# Edits to a minibinder against a PilZ domain-containing protein

The target was a PilZ domain-containing protein from Priestia.

Target sequence: MQYRRNEGFRFQFEKPVKGLFSIIRRNGKQVQSRSGSVTVIDISPNGLRLQSPLELPIETNQKIEISVSFTINSTKLSYKGTILWKRPVQESFQYGISLENEEDERQEIIDEIKLYQKRLKKE

Starting binder sequence: MEELIKQLSPNAQKIVKEVQKEVKKIEKDLVKLVKEEGKTSRQINKIFEKIKKKELKKYKGTKEDLKLLIRVIELIQLDAIIKIFEEAKQ

In silico complex, binder last:
């Protein structure tokens, strides 16, 4: 596993994890979109990298906040965050998400990833 | 969404209904364009922009009401494009 910047911990899934997203705020205003599918590429206590064929409008001076849910082990995880950047990848897009996590949520991510890694490893 | 629509003038509410009808009429065709022809979300959104521009020409009212109308139309189109791409995966 590789660290990115100064986060101390970032985990990239061997098989991308399917999840759901919805837009919950655009430019500070509540909007609550319908849910759509995303793929979770990697995760840290403070961030996600997502992939989707949808081009979301994160134009200059526009802020999009989302809710993302997914399951790594057996517990459904759900977090809120802001789209930081968009990058085209062939005919899809990758999105970097900054999560609005409190300490309990950050620890939950750490614990879930540690459990997932133990399940993958053979003794 | 319904709470936002209620804040609009009657003229703007009528425009919202027209946009909803137009989007609904073409949804299945747009699913086919994505699924069978590989149309991108950008290409689908250009079709939605034409609908938005056409219906907004009918607007008469205050700038504040217009700003809210534009926000509502954009949310309708966002929900629609999410729906279209989800259906195209099946």
């Amino acid at each position: 596993m590789q660290y990115r910047r100064n986060e101390g911990f970032r985990f990239q899934f061997e098989k991308p994890v399917k999840g759901l997203f919805s837009i919950i705020r655009r430019n500070g205003k509540q909007v609550q979109s319908r849910s759509g599918s995303v793929t979770v590429i990697d995760i840290s206590p403070n961030g996600l990298r997502l992939q989707s064929p949808l081009e979301l409008p994160i134009e200059t001076n526009q802020k999009i906040e989302i809710s993302v849910s997914f399951t790594i082990n057996s517990t459904k995880l759900s977090y809120k965050g802001t789209i930081l950047w968009k990058r085209p990848v062939q005919e899809s897009f990758q999105y970097g998400i900054s999560l609005e996590n409190e300490e309990d949520e950050r620890q939950e991510i750490i614990d879930e990833i540690k459990l997932y890694q133990k399940r993958l490893k053979k003794e | 969404m319904e709470e936002l629509i209620k804040q609009l003038s009657p003229n703007a509410q009528k425009i919202v209904k027209e946009v909803q009808k137009e989007v609904k009429k073409i949804e299945k065709d747009l699913v086919k364009l994505v699924k069978e022809e590989g149309k991108t979300s950008r290409q689908i959104n250009k079709i939605f922009e034409k609908i938005k521009k056409k219906e907004l020409k009918k607007y008469k009212g205050t700038k504040e009401d217009l700003k809210l109308l534009i926000r509502v139309i954009e949310l309708i189109q966002l929900d629609a494009i999410i729906k279209i791409f989800e259906e195209a995966k099946q």

Binding was never measured, and all structures and outcomes described here were computed predictions.

## Step 1: Glu86Thr

Threonine replaced Glu86 in binder helix 4, which had rested against target Gly36 and Ser37 and hydrogen-bonded to the serine's backbone and side chain. Predicted binding worsened, and the starting design remained the incumbent. The variant could not be placed reliably on the target, but threonine may have been a poor substitute because it lacked both the reach and the carboxylate of glutamate.

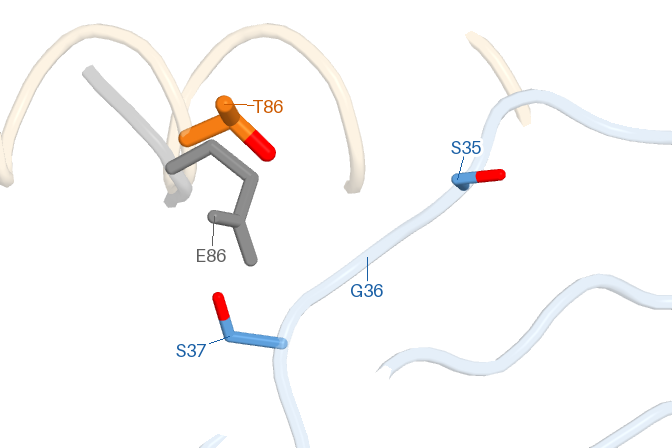
Glu86Thr beside target Ser35, Gly36 and Ser37, with the old side chain in gray, the new one in orange and target residues in blue. Throughout, dashed lines are the polar contacts of just the one model drawn; the description keeps to bonds found in a majority of the models.

## Step 2: Ile81Val/Glu86Lys

In helix 4, valine replaced Ile81, which had grazed target Leu54, and lysine replaced Glu86, the partner of target Ser37. If tested, this pair would be expected to fall behind the incumbent, and it was dropped. No dependable binding geometry emerged. Lysine cannot accept hydrogen bonds as glutamate does, a plausible cost, although the valine may also have contributed.

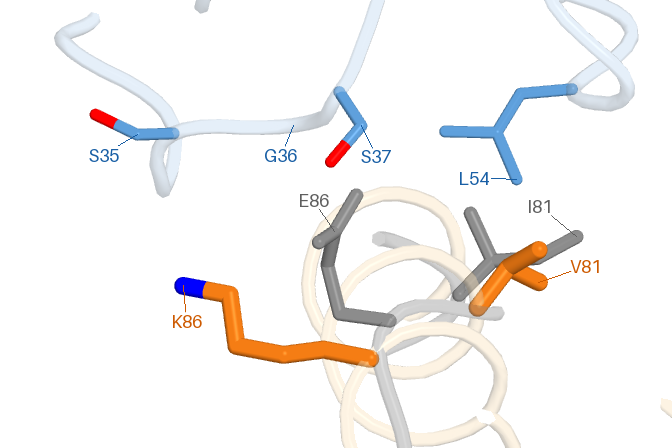
Ile81Val/Glu86Lys with target Ser35, Gly36, Ser37 and Leu54.

## Step 3: Lys83Arg/Glu86Asp

Binder Lys83, which had lain against the similarly charged target Arg34, became arginine, while Glu86, bonded to target Ser37, was shortened to aspartate. The computed verdict was strongly detrimental, so the incumbent stood. The complex was too uncertain to assign contacts. Keeping a positive charge beside target Arg34 while shortening a nearby anchor may have been a poor combination, but neither edit could be blamed alone.

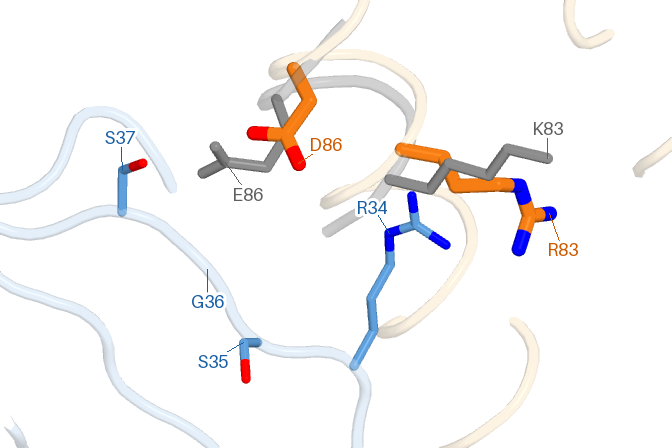
Lys83Arg/Glu86Asp along the target segment from Arg34 to Ser37.

## Step 4: Arg71Asp/Lys83Leu

Aspartate replaced Arg71 and leucine replaced Lys83, both in helix 4. Each old residue had pressed against a positive target side chain, Lys29 and Arg34 respectively. The pair gave a far better predicted binder and became the incumbent.

Binder Asp71 formed a salt bridge with target Arg26, and Leu83 kept the packing against target Arg34. Elsewhere, binder Arg42 met target Phe93, binder Leu68 met target Lys29, and binder Asn45 hydrogen-bonded to the backbone of target Glu55. Relief of charge repulsion, together with the new bridge, probably explained the gain, though each edit's share was unresolved.

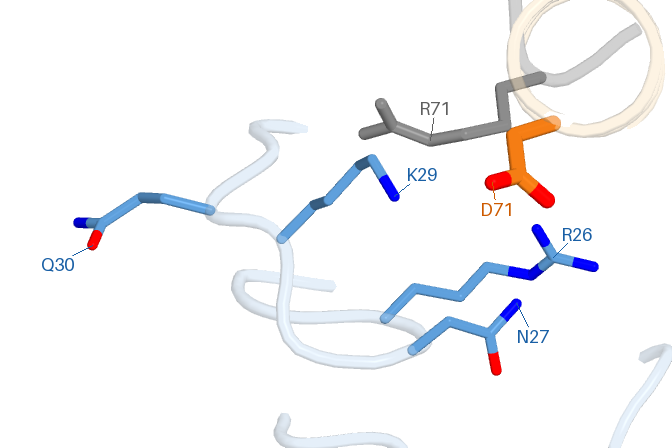
Arg71Asp among target Arg26, Asn27, Lys29 and Gln30.

## Step 5: Glu37Tyr

Glu37, in binder helix 2, had made no consistent contact with the target and was changed to tyrosine. Modelled binding held about steady, and the edit was not retained. The tyrosine found no lasting partner either, which presumably explained why so different a side chain mattered so little.

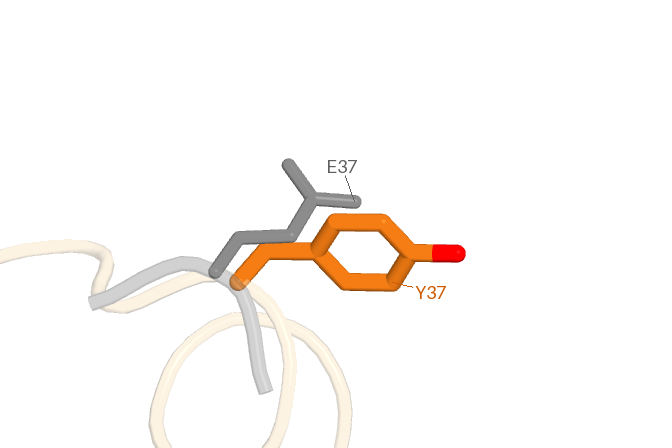
Glu37Tyr, with no target residue near enough to be drawn.

## Step 6: Ile81Leu

Ile81 of helix 4, which in the incumbent packed against target Leu54, became leucine. In a test, this variant would be expected to come out ahead, and it became the new incumbent. Leu81 kept the same partner, while binder Thr40 gained contact with target Glu91 and binder Asp71 a hydrogen bond to target Asn27. Moving the side-chain branch outward may have let the binder settle more favorably.

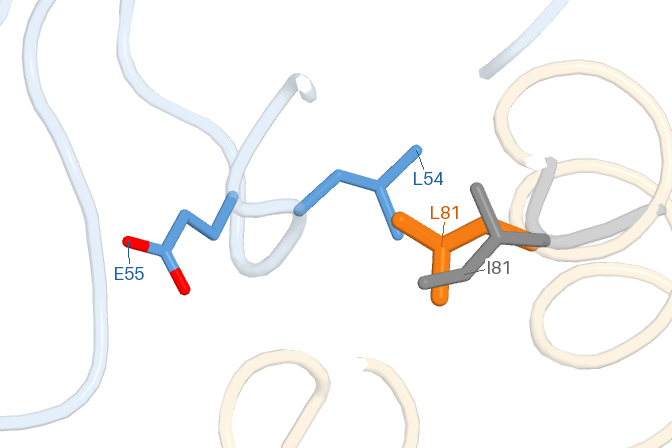
Ile81Leu next to target Leu54 and Glu55.

## Step 7: Ile82Tyr

Tyrosine replaced Ile82 of helix 4, which had nestled among target Phe21, Arg34 and Leu54. The prediction judged the edit strongly detrimental, and it was discarded. Tyr82 kept those partners and added target Ser35 and Gly36. However, binder Glu86 and Lys89 each lost a hydrogen bond to target Ser37, and binder Leu68 left target Lys29. The ring was probably too bulky to fit without displacing its neighbors.

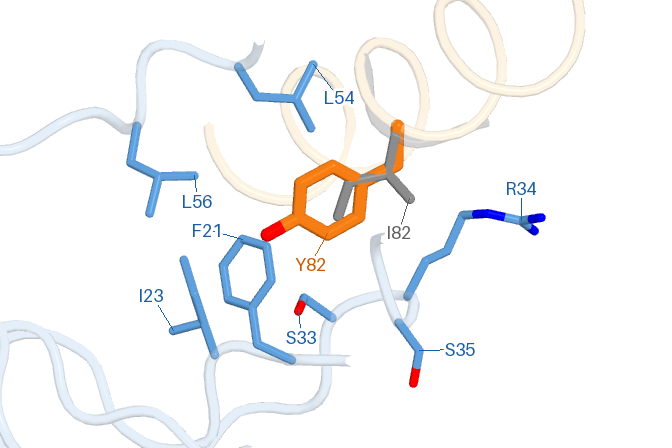
Ile82Tyr among target residues including Phe21, Arg34, Ser35 and Leu54.

## Step 8: Leu83Glu

Binder Leu83, lying against target Arg34, was changed to glutamate. The result was a worse predicted binder, so leucine stayed. Glu83 preserved the packing and added a salt bridge to the arginine, but binder Thr40 lost target Glu91 and binder Asp71 lost its bond to target Asn27. The local contacts did not explain the decline. Possibly the bridge failed to repay the cost of stripping water from the carboxylate.

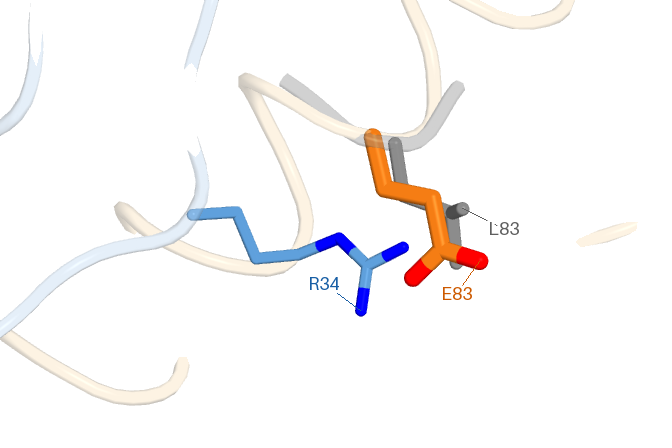
Leu83Glu beside target Arg34.

## Step 9: Asn45Leu/Leu81Val

Leucine replaced Asn45 of helix 3, which had hydrogen-bonded to the backbone of target Glu55, and valine replaced Leu81, which had leaned on target Leu54. Predicted binding was essentially unchanged, and neither edit was kept. Both new side chains only brushed those partners. Binder Thr40, Ser41 and Arg42 each lost a contact, but compensation may have come from binder Asp79 forming a salt bridge with target Arg34 and binder Glu86 packing against target Ser37.

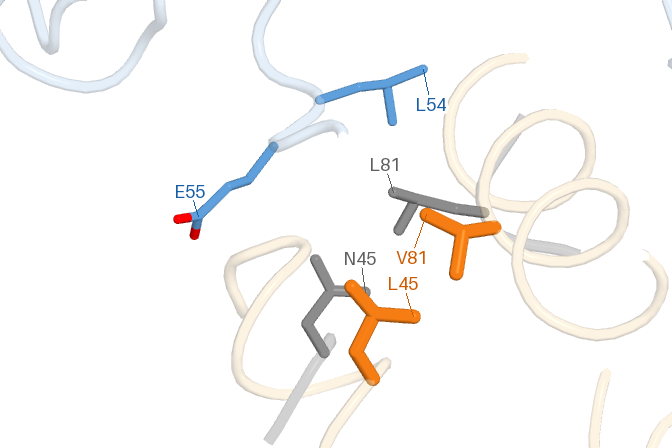
Asn45Leu/Leu81Val with target Leu54 and Glu55.

## Step 10: Asp71Gln

Binder Asp71, salt-bridged to target Arg26 and hydrogen-bonded to target Asn27, became glutamine. If tested, the variant would be expected to trail the incumbent, which was retained. Gln71 made only glancing contact with target Arg26, Asn27 and Lys29, and binder Thr40 parted from target Glu91. This suggested that the basic patch favored an opposite charge over a neutral amide.

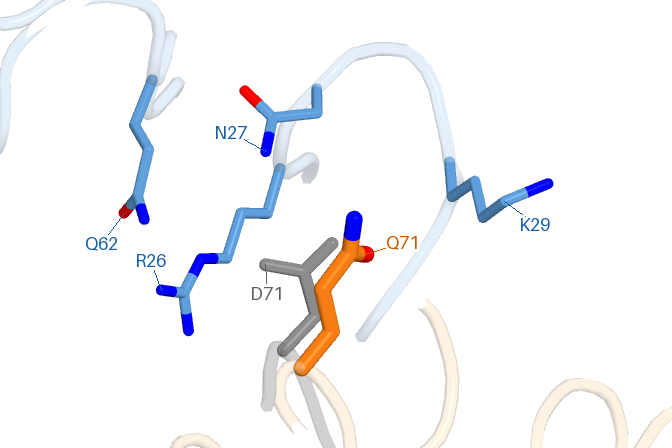
Asp71Gln near target Arg26, Asn27, Lys29 and Gln62.

## Step 11: Ile82Gln

Glutamine took the place of binder Ile82 between target Phe21, Arg34 and Leu54. The modelled effect was severely detrimental, and isoleucine stayed. Gln82 still touched the arginine and leucine but lost the phenylalanine, while binder Glu86 and Lys89 each gave up a hydrogen bond to target Ser37. A polar amide probably suited this largely nonpolar site poorly and unsettled the end of the helix.

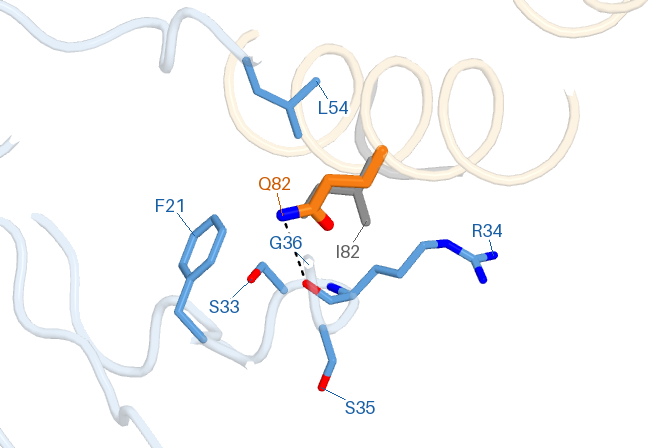
Ile82Gln with target Phe21, Leu54 and the segment from Ser33 to Gly36.

## Step 12: Leu75Lys

Leu75 of helix 4, which had covered target Arg26 and Val31, was changed to lysine. This made a weaker binder in the prediction and was rejected. Lys75 retained only the valine contact, and binder Leu4, Thr40 and Arg42 lost packing, although binder Asp71 gained a salt bridge with target Lys29. The likely cause was the exchange of nonpolar surface for a positive charge near target Arg26.

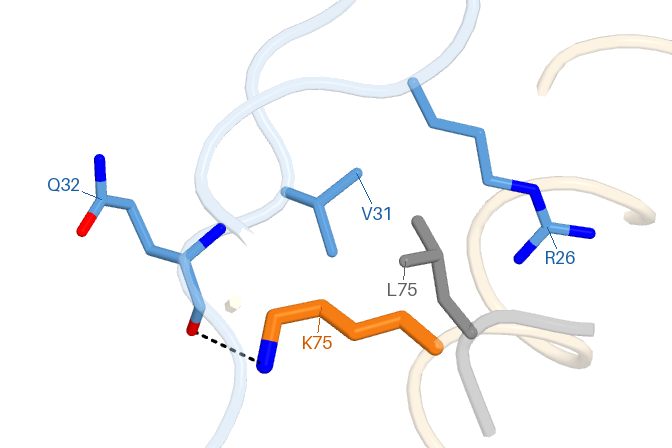
Leu75Lys beside target Arg26, Val31 and Gln32.

## Step 13: Ile82Ser

Binder Ile82, in contact with target Phe21, Arg34 and Leu54, was replaced by serine. Computed binding worsened, leaving the incumbent in place. Ser82 hydrogen-bonded to the backbone of target Ser35 but made none of the former packing, and binder Glu86 lost its bond to the backbone of target Ser37. The new polar contact apparently could not replace the hydrophobic fit.

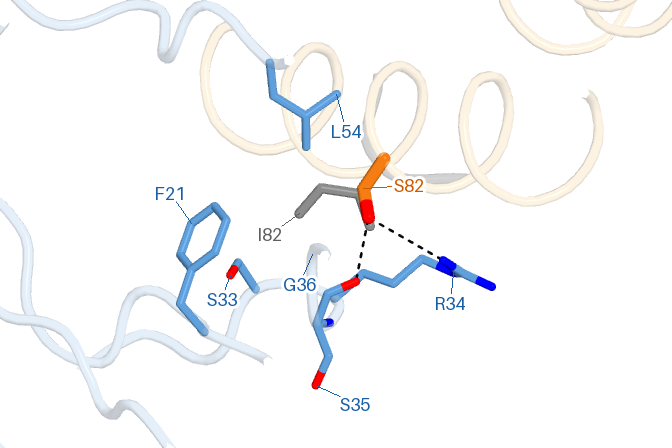
Ile82Ser among target residues including Phe21, Arg34, Ser35 and Leu54.

## Step 14: Lys89Arg

Lys89, near the end of helix 4 and hydrogen-bonded to target Ser37, became arginine. A test would be expected to place this variant about level with the incumbent, and it was not carried forward. Arg89 bonded to the same serine, suggesting that either long, basic hydrogen-bond donor could serve.

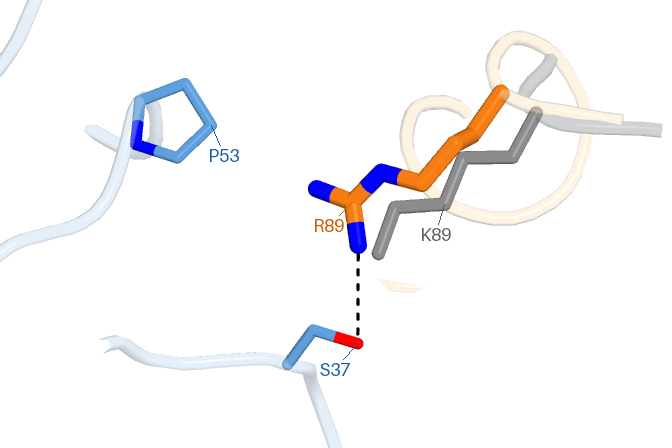
Lys89Arg near target Ser37 and Pro53.

## Step 15: Glu74Leu/Phe85Leu

Leucines replaced two helix 4 residues: Glu74, which had formed a salt bridge with target Arg26, and Phe85, which had rested on target Leu54. The predicted verdict was strongly detrimental, and the pair was dropped. Each leucine still touched the original partner, but the bridge disappeared, as did the contact between binder Thr40 and target Glu91. Loss of the charge pair, of the broad aromatic face, or of both could have been responsible.

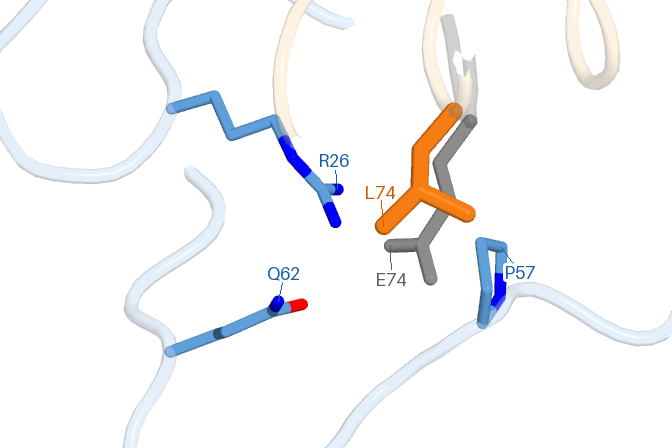
Glu74Leu with target Arg26, Pro57 and Gln62.

## Step 16: Leu66Met

Methionine replaced Leu66, a helix 4 residue without a persistent target partner. There was no appreciable change in predicted binding, and the incumbent stood. Met66 likewise stayed out of the interface, the probable reason for the tolerance. Binder Asp71 lost its hydrogen bond to target Asn27 at no evident cost.

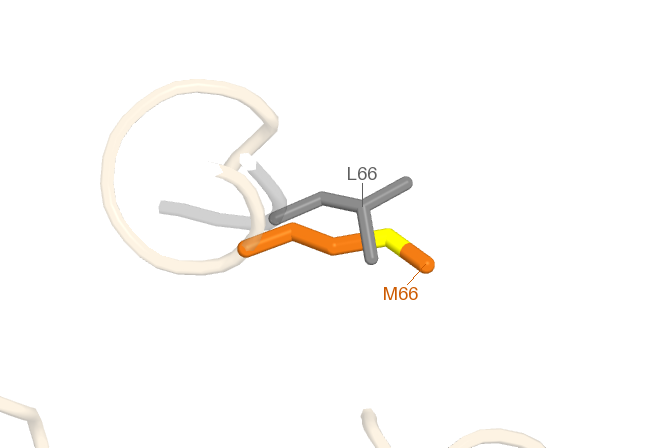
Leu66Met, with no target residue close enough to appear.

## Step 17: Leu78Ile

Leu78 of helix 4, which had lain against target Ile23, Ser33 and Pro57, became isoleucine. Predicted binding improved, and this variant became the incumbent. Ile78 kept target Ile23 and Pro57 and exchanged the serine for target Leu56. Binder Asn45 gained a hydrogen bond to the side chain of target Glu55, while binder Leu81 lost its packing against target Leu54. Branching nearer the backbone may have fitted this nonpolar patch more closely.

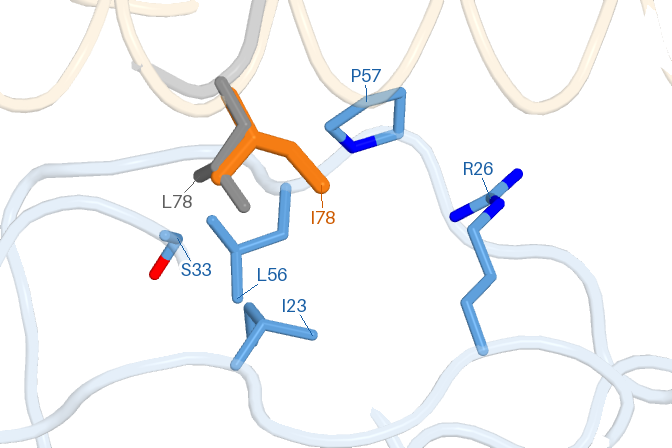
Leu78Ile among target Ile23, Arg26, Ser33, Leu56 and Pro57.

## Step 18: Leu4Trp/Asp71Asn

Tryptophan replaced Leu4 of helix 1, which had touched target Lys29, and asparagine replaced Asp71, the partner of target Arg26 and Asn27. If tested, the pair would be expected to finish behind the incumbent, and it was set aside. Trp4 spread across target Arg26, Lys29 and Val31, while Asn71 kept the hydrogen bond to target Asn27 but lost the salt bridge. The missing charge was a likely cause, as with Asp71Gln, although an effect of tryptophan could not be excluded.

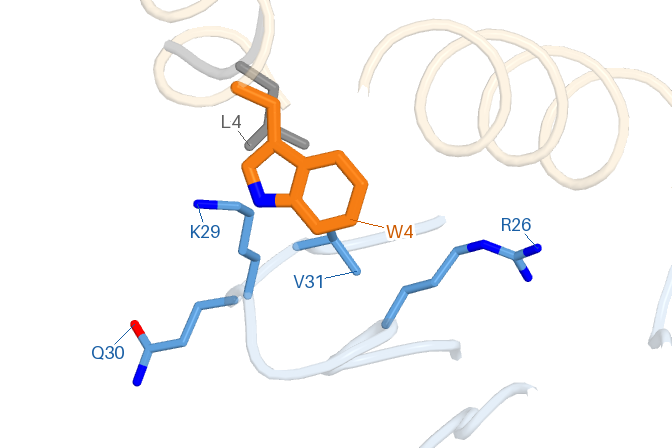
Leu4Trp beside target Arg26, Lys29, Gln30 and Val31.

## Step 19: Glu86Asp

Binder Glu86, hydrogen-bonded to the backbone and side chain of target Ser37, was shortened to aspartate. The computed verdict was inconsequential, and glutamate was kept. Asp86 only skimmed target Ser35 and Ser37, and binder Lys89 lost its bond to the latter. New packing may have compensated, as binder Leu81 regained target Leu54 and binder Ile82 reached target Ser35 and Gly36. The contrast with step 3 suggested that the cost of this edit depended on the surrounding sequence.

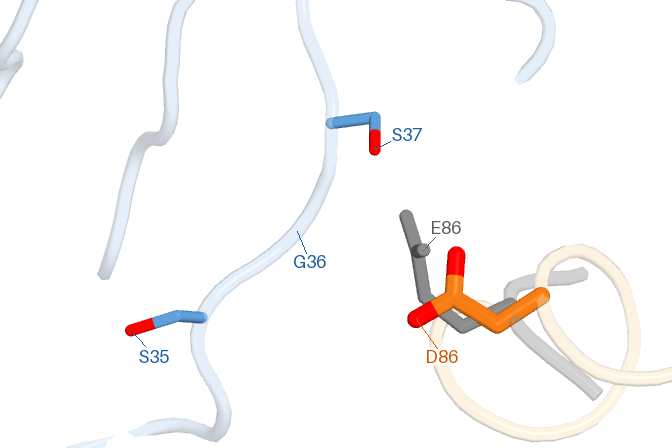
Glu86Asp near target Ser35, Gly36 and Ser37.

## Arg71Asp/Leu78Ile/Ile81Leu/Lys83Leu

The best design of the series was the incumbent from step 17, which also carried the edits of steps 4 and 6. It was predicted to bind far better than the starting design, with a confidently modelled interface.

Final binder sequence: MEELIKQLSPNAQKIVKEVQKEVKKIEKDLVKLVKEEGKTSRQINKIFEKIKKKELKKYKGTKEDLKLLIDVIELIQIDALILIFEEAKQ

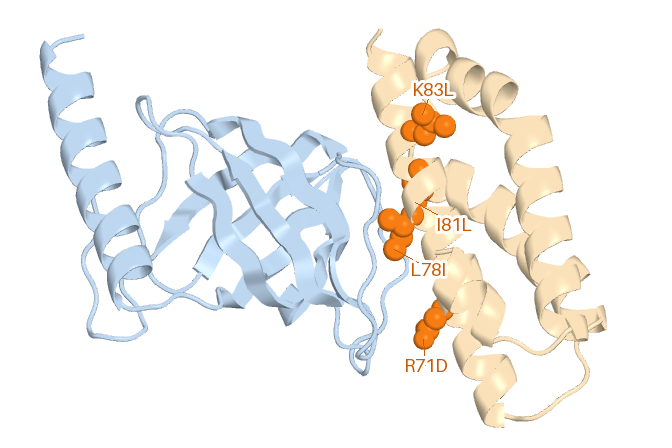
The whole final complex, with the target in pale blue, the binder in pale orange and the side chains that differ from the start as orange spheres.

## What the predictions favored against this target

Binder helix 4 carried most of the interface, supported by Ser41, Arg42 and Asn45 of helix 3, which made polar contacts around target Glu55. Opposite target Arg26 and Lys29, the predictions favored aspartate at binder position 71 and nonpolar leucine at 75. They probably also favored glutamate at 74, although it was changed only together with Phe85.

The center called for aliphatic side chains of particular shapes: isoleucine at binder position 78 against target Ile23, Leu56 and Pro57, isoleucine at 82 against target Phe21 and Arg34, and leucine in preference to isoleucine at 81. At binder position 83, leucine was preferred even to a glutamate that paired with target Arg34. Farther along, binder Phe85 covered target Pro53 and Leu54. Near target Ser37, an acidic residue suited binder position 86, and either lysine or arginine suited 89.

The predictions argued against positive charges facing the target's basic residues, neutral amides at binder position 71, bulky or polar residues at 82, and removing binder Glu74 and Phe85 together. Additional contacts did not by themselves improve predicted binding, and were best judged alongside what the rest of the interface lost.